# Mutating a helical minibinder against bacterial ribonuclease H

The starting design was a 66-residue minibinder that laid its first and third helices against bacterial ribonuclease H, an enzyme that cleaves the RNA of RNA–DNA hybrids. All structures and effects on binding described here were computed, not measured.

Target sequence: MGTVIIHTDGGCRGNPGKGAWAAIIHDTTGGMKLEIGGSAPHTTNNKMELLAAIEALARLTEPCAVTLISDSTYLVKGMTEWITGWVRRGWKKSDKKPVENRDLWERLIELSKPHRMSWQWVRGHASNPGNERCDVIVNELMDRAHGSSIVRHERQVQ

Starting binder: QNLNNPPFTQEVEDLLDMAKDFFEEKGKEKVFAEFKRKYEALKKKGDKEGINELFFQYVTKYSGQQ

The two are predicted to dock like this:
């Protein structure tokens, strides 16, 4: 089973508003790093945090031991603490209203199933180079994107 | 923060909703009230990172409790 470290980040200017997501996928078995990212014209920060993880996991072509590192407590605690209860209760909150972003959560569950997942939270601005690089990519994407356009980032780093 | 747009209200409201569900399910409404008071103070200061840390600490402390 391959070993992969993923760093993710999401951001949004306005909430809702223009946003972007980024991920860095480090295949520690093969030594390859891949940077990916994309903008979205009308989104939320939490949607971008989820999408970063979705897009990164979707790039894996085989079951892996995955460590996913994020400064999003929403993403990390959602996947580690809330998912079981949400599924059991049919995606309803305690007040019976629908859980937000159910479609994105369900995609994360689906994409996570083949892998041995470790979801790790880090403080923002804690000098984690991978998350700092993701933040740079996110801001550059939002700077480049205008109107309804979508801007993408992809870079293989040796 | 490198955002100069309207407040991050939606992002942190999802966390508040999650905290409410978590503590109500555990019968810890008093703990949720304490969390919410601290959350509102941090929100008023625009301290998104502080809200994330608060949420992480409270949820971690009460994880596994019934």
């Amino acid at each position: 089973m391959g070993t992969v470290i993923i760093h993710t980040d999401g951001g949004c200017r306005g909430n809702p508003g223009k946003g972007a997501w980024a991920a860095i996928i480090h295949d520690t078995t093969g030594g390859m790093k891949l940077e990916i990212g994309g903008s979205a014209p009308h989104t939320t920060n939490n949607k971008m945090e989820l999408l970063a993880a979705i897009e990164a996991l979707a790039r894996l072509t085989e079951p892996c031991a995955v460590t996913l590192i994020s400064d999003s407590t929403y993403l990390v605690k959602g996947m580690t603490e809330w998912i079981t209860g949400w599924v059991r209760r049919g995606w309803k909150k305690s007040d019976k209203k629908p859980v937000e972003n159910r479609d994105l959560w369900e995609r994360l569950i689906e994409l996570s199933k083949p892998h041995r997942m470790s979801w790790q939270w880090v403080r923002g601005h804690a000098s984690n180079p991978g998350n700092e690089r993701c933040d740079v990519i996110v801001n550059e994407l939002m700077d480049r994107a205008h109107g309804s356009s979508i801007v993408r980032h992809e870079r293989q780093v040796q | 923060q490198n955002l100069n747009n309207p407040p991050f209200t939606q992002e942190v409201e999802d966390l508040l909703d999650m905290a409410k569900d978590f503590f109500e399910e555990k019968g810890k409404e008093k703990v949720f009230a304490e969390f919410k008071r601290k959350y509102e103070a941090l929100k008023k200061k625009g301290d998104k990172e502080g809200i994330n840390e608060l949420f992480f600490q409270y949820v971690t402390k009460y994880s596994g409790q019934q």

Helix 1 ran from target Asn45 and Asn46, past Tyr74 and Trp82, to Lys93 and Arg89. Helix 3 covered target Thr73, Lys77 and Trp121. Each step mutated the template, meaning the best binder so far, and was compared with it.

## Step 1: p.Pro6Asp

The p.Pro6Asp variant was a much poorer predicted binder and could not be placed reliably. Binder Pro6 had no lasting contact with the target, so any role was probably indirect, perhaps stiffening the loop before helix 1.

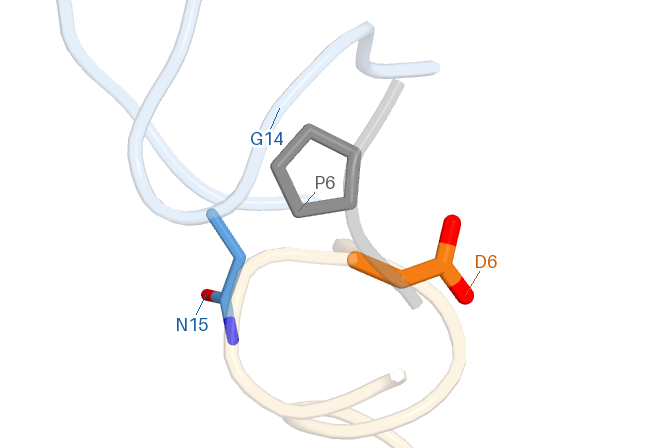
The p.Pro6Asp site near target Gly14 and Asn15, with the old side chain gray, the new one orange and target residues blue. Each close-up shows one of several predicted models, with close polar atoms joined by dashes; the text follows the consensus of the predictions, so the two can differ.

## Step 2: p.Phe22Val and p.Asn52His

Together, p.Phe22Val and p.Asn52His scored far below the template, leaving the binding mode uncertain. Binder Phe22 had rested against target Trp82, while Asn52 hydrogen-bonded to target Thr73. Valine may be too short to replace the ring, but this pair alone could not assign blame.

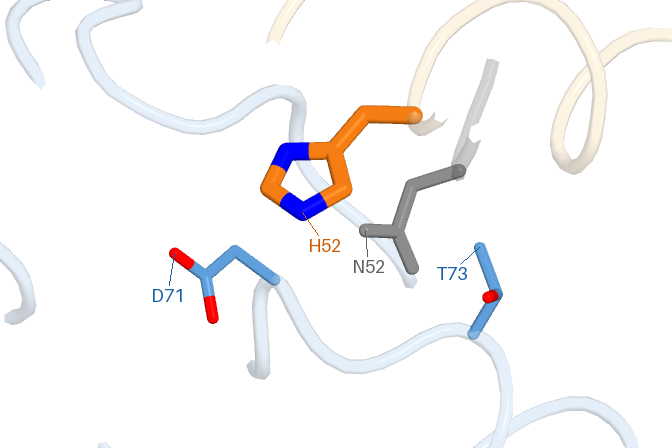
The p.Asn52His site beside target Asp71 and Thr73, with the variant superposed on the earlier pose.

## Step 3: p.Leu3Asp and p.Asn52Thr

Combining p.Leu3Asp with p.Asn52Thr was computed to be unfavorable. Binder position 3 lost its faint contact with target Arg13. Binder Thr52 touched target Trp121 but gave up the hydrogen bond to Thr73, possibly for lack of reach. Helix 1 also lost hydrogen bonds to target Asn46 and Ser94.

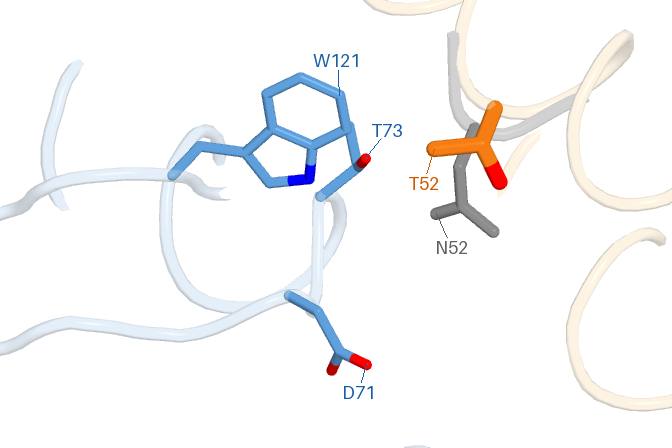
The p.Asn52Thr site with target Asp71, Thr73 and Trp121.

## Step 4: p.Leu3Met

The p.Leu3Met mutation was predicted to be tolerated, scoring about level with the template, and was not kept. Binder Leu3 had only grazed target Arg13, and methionine found no regular partner, suggesting that this contact mattered little.

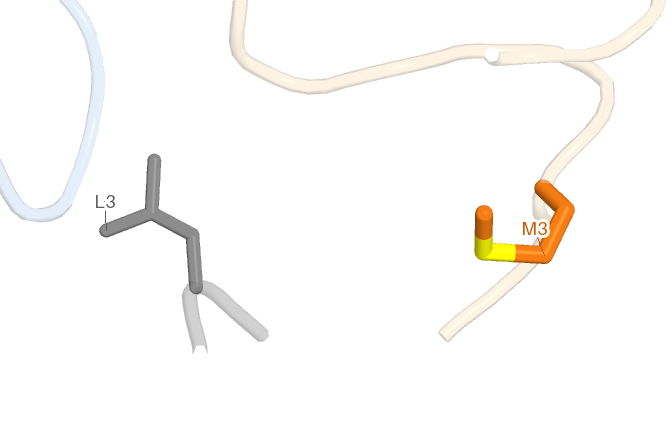
The p.Leu3Met site, with the old binder superposed on the new pose and no target residue close enough to draw.

## Step 5: p.Asn52His

Alone, p.Asn52His gave a better predicted binder and became the template. Like asparagine, histidine lay against target Thr73 and hydrogen-bonded to it, so the contacts did not explain the gain, though the ring may fit more snugly. In hindsight, this pointed to p.Phe22Val as the liability in step 2.

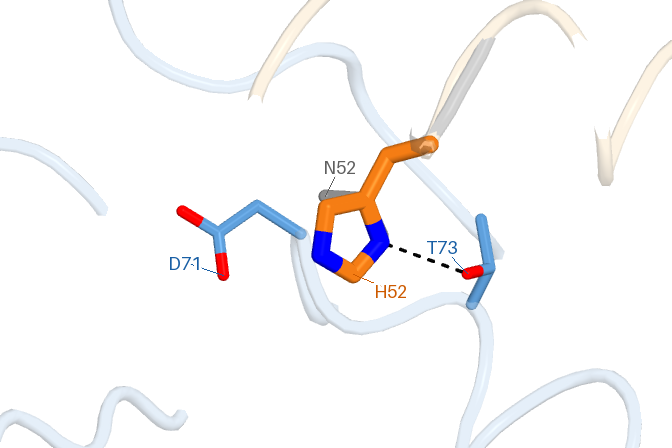
The p.Asn52His site next to target Asp71 and Thr73.

## Step 6: p.Asp14Ser and p.Lys48Arg

The pair p.Asp14Ser and p.Lys48Arg was predicted to be advantageous, and both were carried forward. Binder Ser14 preserved the aspartate's hydrogen bond to target Asn46 and its contact with Tyr74. Binder Arg48 just reached target Glu49 and Asp71, which lysine had not engaged. Shedding a negative charge and extending a positive one may both suit this acidic region, but their effects were not separated.

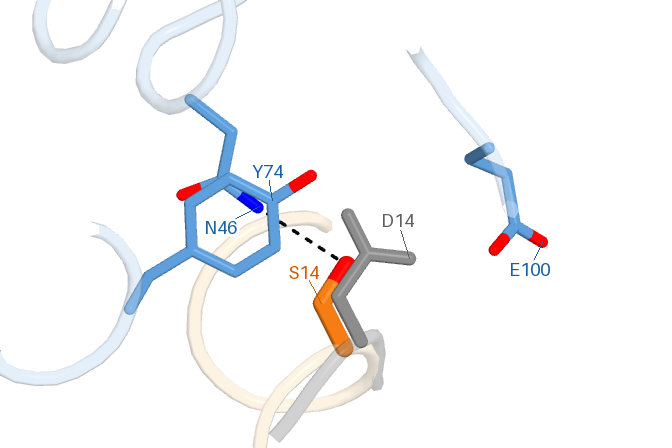
The p.Asp14Ser site among target Asn46, Tyr74 and Glu100.

## Step 7: p.Glu11Leu and p.Phe56Met

With p.Glu11Leu and p.Phe56Met, the design scored far below the template and had no dependable placement. Binder Glu11 had sat against target Asn45 and Asn46, despite the like charge of target Glu49 nearby. Binder Phe56 had covered target Thr73, Lys77 and Trp121. Losing either the polar group or the ring could have been responsible.

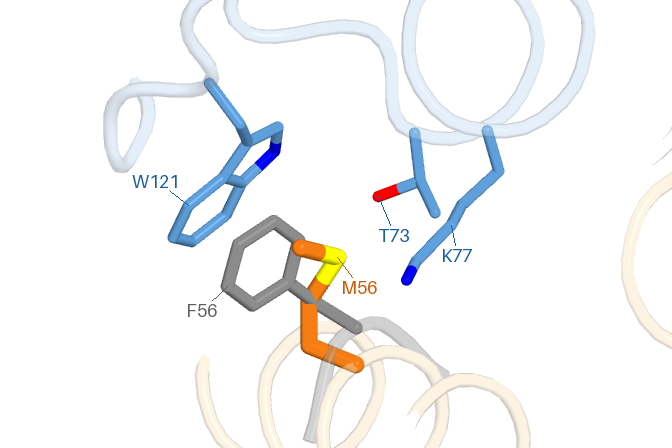
The p.Phe56Met site facing target Thr73, Lys77 and Trp121.

## Step 8: p.Pro6Tyr and p.Leu15Met

Introducing p.Pro6Tyr and p.Leu15Met was computed to be strongly unfavorable. Binder Tyr6 gained contacts with target Gly14 and Asn15, including a backbone hydrogen bond, where proline had only brushed Asn15. However, binder Met15 lost leucine's hold on target Tyr74, as did Ser14. The new loop contacts apparently could not make up for a loosened helix 1.

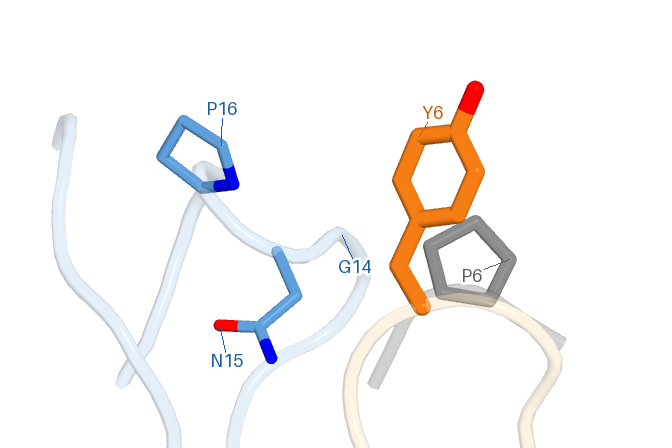
The p.Pro6Tyr site alongside target Gly14, Asn15 and Pro16.

## Step 9: p.Glu49Asp and p.Phe56Tyr

The variant carrying p.Glu49Asp and p.Phe56Tyr scored above the template and replaced it. Binder Asp49 stayed against target Gly124 and hydrogen-bonded to His125, which glutamate had merely touched. Binder Tyr56 retained the ring contacts with target Thr73, Lys77 and Trp121, while Asp21 lost contact with target Lys93. The new hydrogen bond was a plausible contributor, though neither mutation was tested alone.

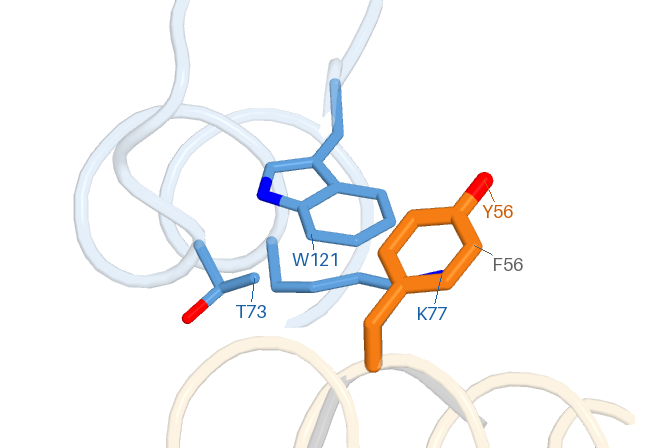
The p.Phe56Tyr site against target Thr73, Lys77 and Trp121.

## Step 10: p.Gln57Asn

The p.Gln57Asn mutation was computed to be essentially neutral, and the template stood. Neither amide engaged the target consistently, so shortening this helix 3 side chain presumably changed little.

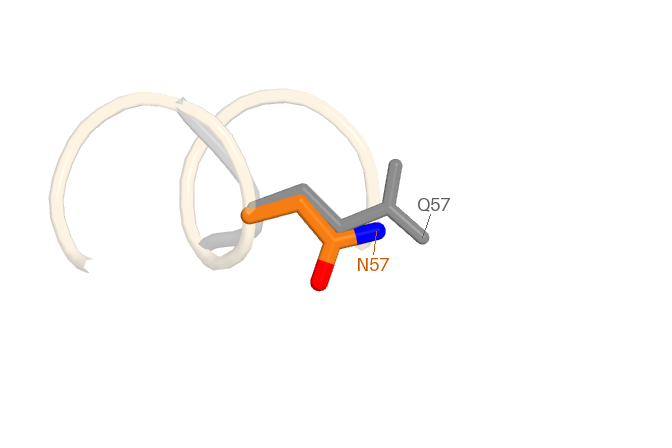
The p.Gln57Asn site, with no target residue near enough to draw.

## Step 11: p.Pro6Asp and p.Glu40Leu

Pairing p.Pro6Asp with p.Glu40Leu was predicted to be severely damaging. Neither new residue held the target, yet the binder moved: its Pro7 left target Arg13, and its Glu11 left target Asn45 and Asn46. Position 40, in helix 2, had no interface contact to lose, and step 1 made the proline replacement the likelier cause.

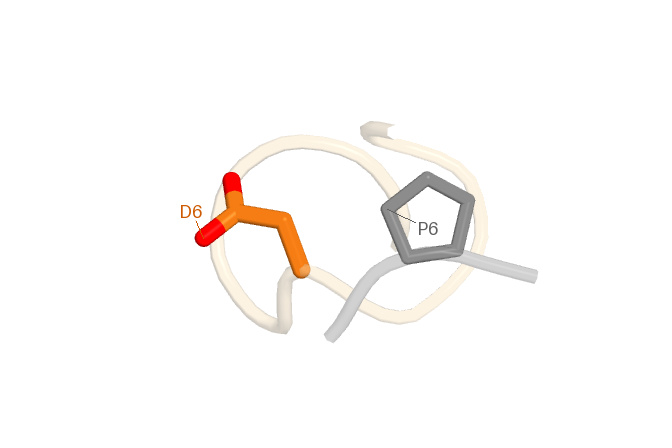
The p.Pro6Asp site, with the old binder superposed on the new pose and no target residue within drawing range.

## Step 12: p.Glu53Met and p.Tyr56Gln

The combination of p.Glu53Met and p.Tyr56Gln made a poorer predicted binder. Binder Met53 still touched target Trp121 but could not form glutamate's salt bridge to Arg123. Binder Gln56 kept the tyrosine's neighbors and added a hydrogen bond to target Thr73, while Glu11 slipped off target Asn45 and Asn46. The missing charge, the missing ring or both may have outweighed the new bond.

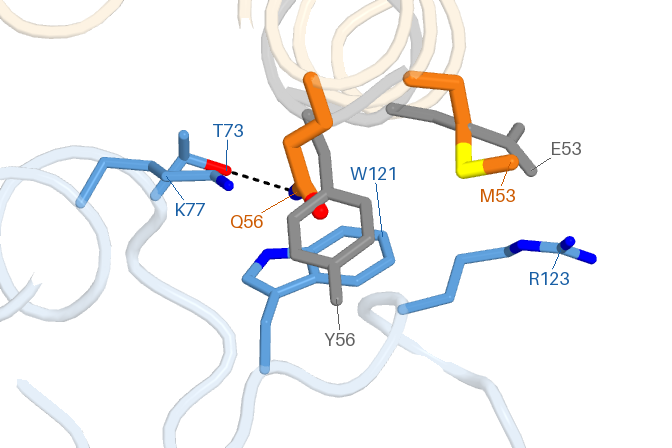
The p.Tyr56Gln and p.Glu53Met sites with target Thr73, Lys77, Trp121 and Arg123.

## Step 13: p.Met18Tyr and p.Phe55Gln

Together, p.Met18Tyr and p.Phe55Gln were computed to be highly unfavorable. Binder Tyr18 kept methionine's contacts with target Tyr74, Trp82 and Trp86, reached Lys93 and Val99, and hydrogen-bonded to Glu100. Binder Gln55 only skimmed target Thr73, abandoning phenylalanine's contacts with Lys77 and Trp82. The binder settled differently, perhaps pushed by the bulkier tyrosine or released by the loss of a hydrophobic anchor.

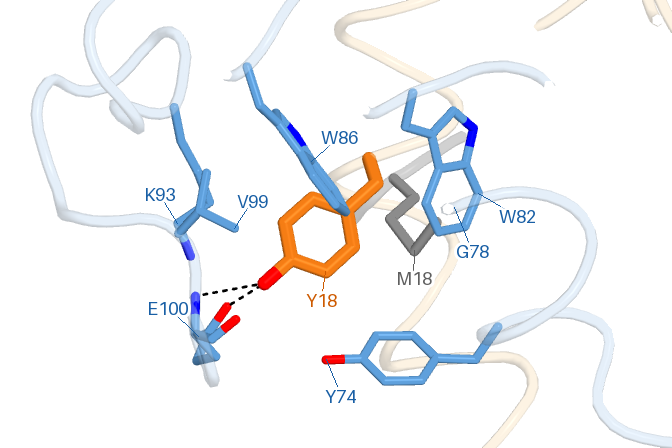
The p.Met18Tyr site surrounded by target Tyr74, Trp82, Trp86, Lys93, Val99 and Glu100.

## Step 14: p.Ser63Arg

The p.Ser63Arg variant scored below the template. Just beyond helix 3, serine's hydrogen bond to target Glu81 became a salt bridge, but arginine also brought positive charge close to target Lys77. That repulsion may have outweighed the gain, and binder Asp21 also lost its bond to the backbone of target Ser94.

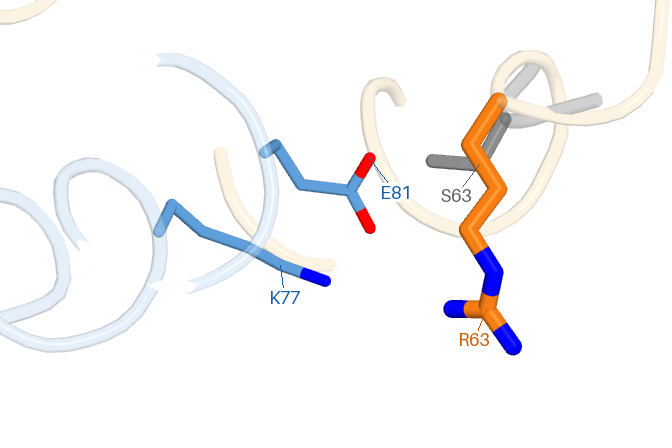
The p.Ser63Arg site near target Lys77 and Glu81.

## Step 15: p.Ser14Tyr and p.Met18Ile

With p.Ser14Tyr and p.Met18Ile, the design was a far poorer predicted binder, and no convincing complex emerged. Binder Ser14 had fitted beside target Asn46 and Tyr74, and Met18 among target Tyr74, Trp82 and Trp86. Tyrosine might crowd the first site, and branched isoleucine might fit the second less well than flexible methionine.

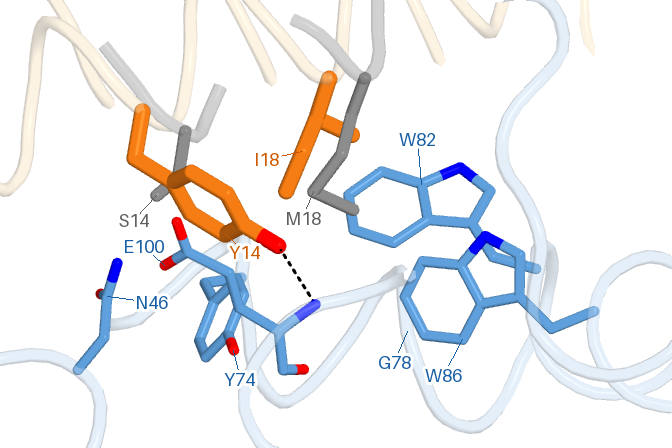
The p.Met18Ile and p.Ser14Tyr sites with target Asn46, Tyr74, Trp82, Trp86 and Glu100.

## Step 16: p.Pro7Asn and p.Val59Phe

The mutations p.Pro7Asn and p.Val59Phe were jointly predicted to be very damaging, with the binder's position left unresolved. Binder Pro7 had leaned on target Arg13, and Val59 on target Lys77 and Trp82. A floppier loop or an oversized ring could each account for the result.

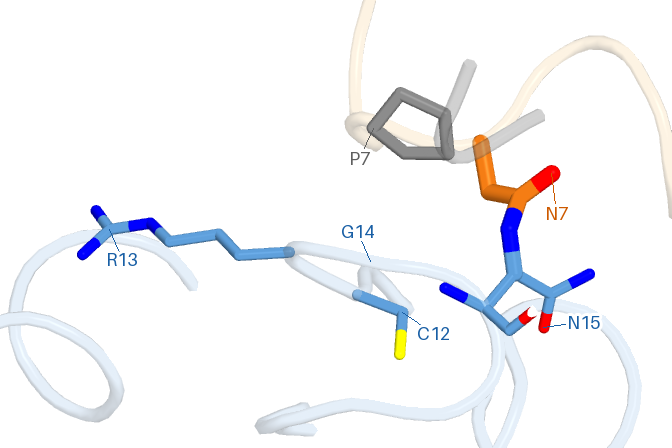
The p.Pro7Asn site beside target Cys12, Arg13, Gly14 and Asn15.

## Step 17: p.Pro6Asp

Tried alone on the current template, p.Pro6Asp again scored far lower. The slight contact with target Asn15 vanished and the binder repositioned, losing contacts with target Arg13, Asn45 and Tyr74. This mutation was thus sufficient to explain step 11. Since tyrosine here also accompanied a large drop, proline's backbone constraint may be what mattered.

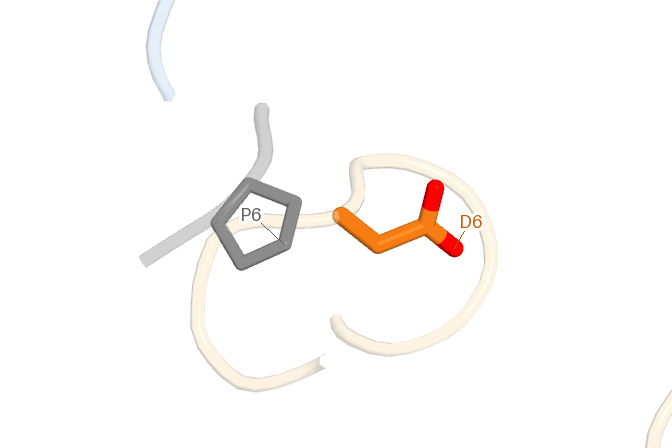
The p.Pro6Asp site, with no target residue close enough to show.

## Step 18: p.Thr9Asp and p.His52Leu

Combining p.Thr9Asp with p.His52Leu was computed to be markedly unfavorable. Binder position 9 remained at the fringe of target Asn15. Binder His52 had by now been resting on target Ser72 and Thr73, hydrogen-bonding to the latter's side chain and backbone, whereas leucine made only glancing contact. Those lost bonds were the more evident explanation, although an effect of Asp9 could not be excluded.

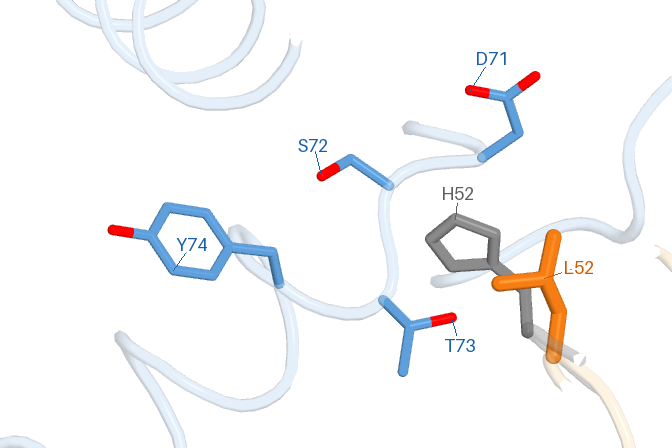
The p.His52Leu site with target Asp71, Ser72, Thr73 and Tyr74.

## What the target wants

The best design was the template from step 9, carrying p.Asp14Ser, p.Lys48Arg, p.Glu49Asp, p.Asn52His and p.Phe56Tyr. It was a far better predicted binder than the start, with a confidently modelled interface.

Final binder: QNLNNPPFTQEVESLLDMAKDFFEEKGKEKVFAEFKRKYEALKKKGDRDGIHELFYQYVTKYSGQQ

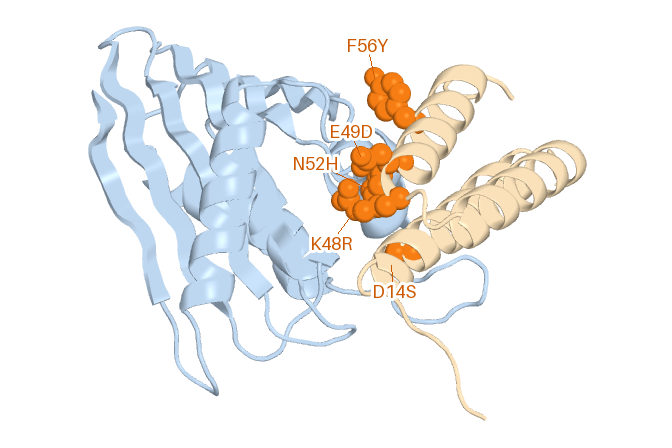
The final complex, with the target pale blue, the binder pale orange and side chains that differ from the start as orange spheres.

The predictions favor a hydrophobic center: binder Leu15, Met18, Phe22, Phe55 and Val59 against target Tyr74, Trp82, Trp86 and Lys77, with an aromatic ring at binder position 56 beside target Trp121. Most evidence for these positions came from paired mutations, so the individual preferences are tentative.

Around that center, they favor well-matched polar groups. Histidine at binder position 52, bonding to target Thr73, was the only gain isolated to a single mutation. In the final model, binder Glu11 and the small Ser14 met target Asn46, and binder Asp49 bonded to target His125. Binder Arg48 formed salt bridges with target Glu49 and Asp71, while binder Asp17, Glu25 and Glu53 paired with target Lys93, Arg89 and Arg123, respectively.

The predictions argue against replacing binder Pro6, despite its minimal contact, and against arginine at position 63, near target Lys77. They also discourage exchanging the central aromatic rings for smaller or polar side chains, or adding bulk at positions 14, 18 and 59. Binder positions 3 and 57 accepted conservative changes, but extra contacts at a mutated residue repeatedly failed to help when established ones were lost.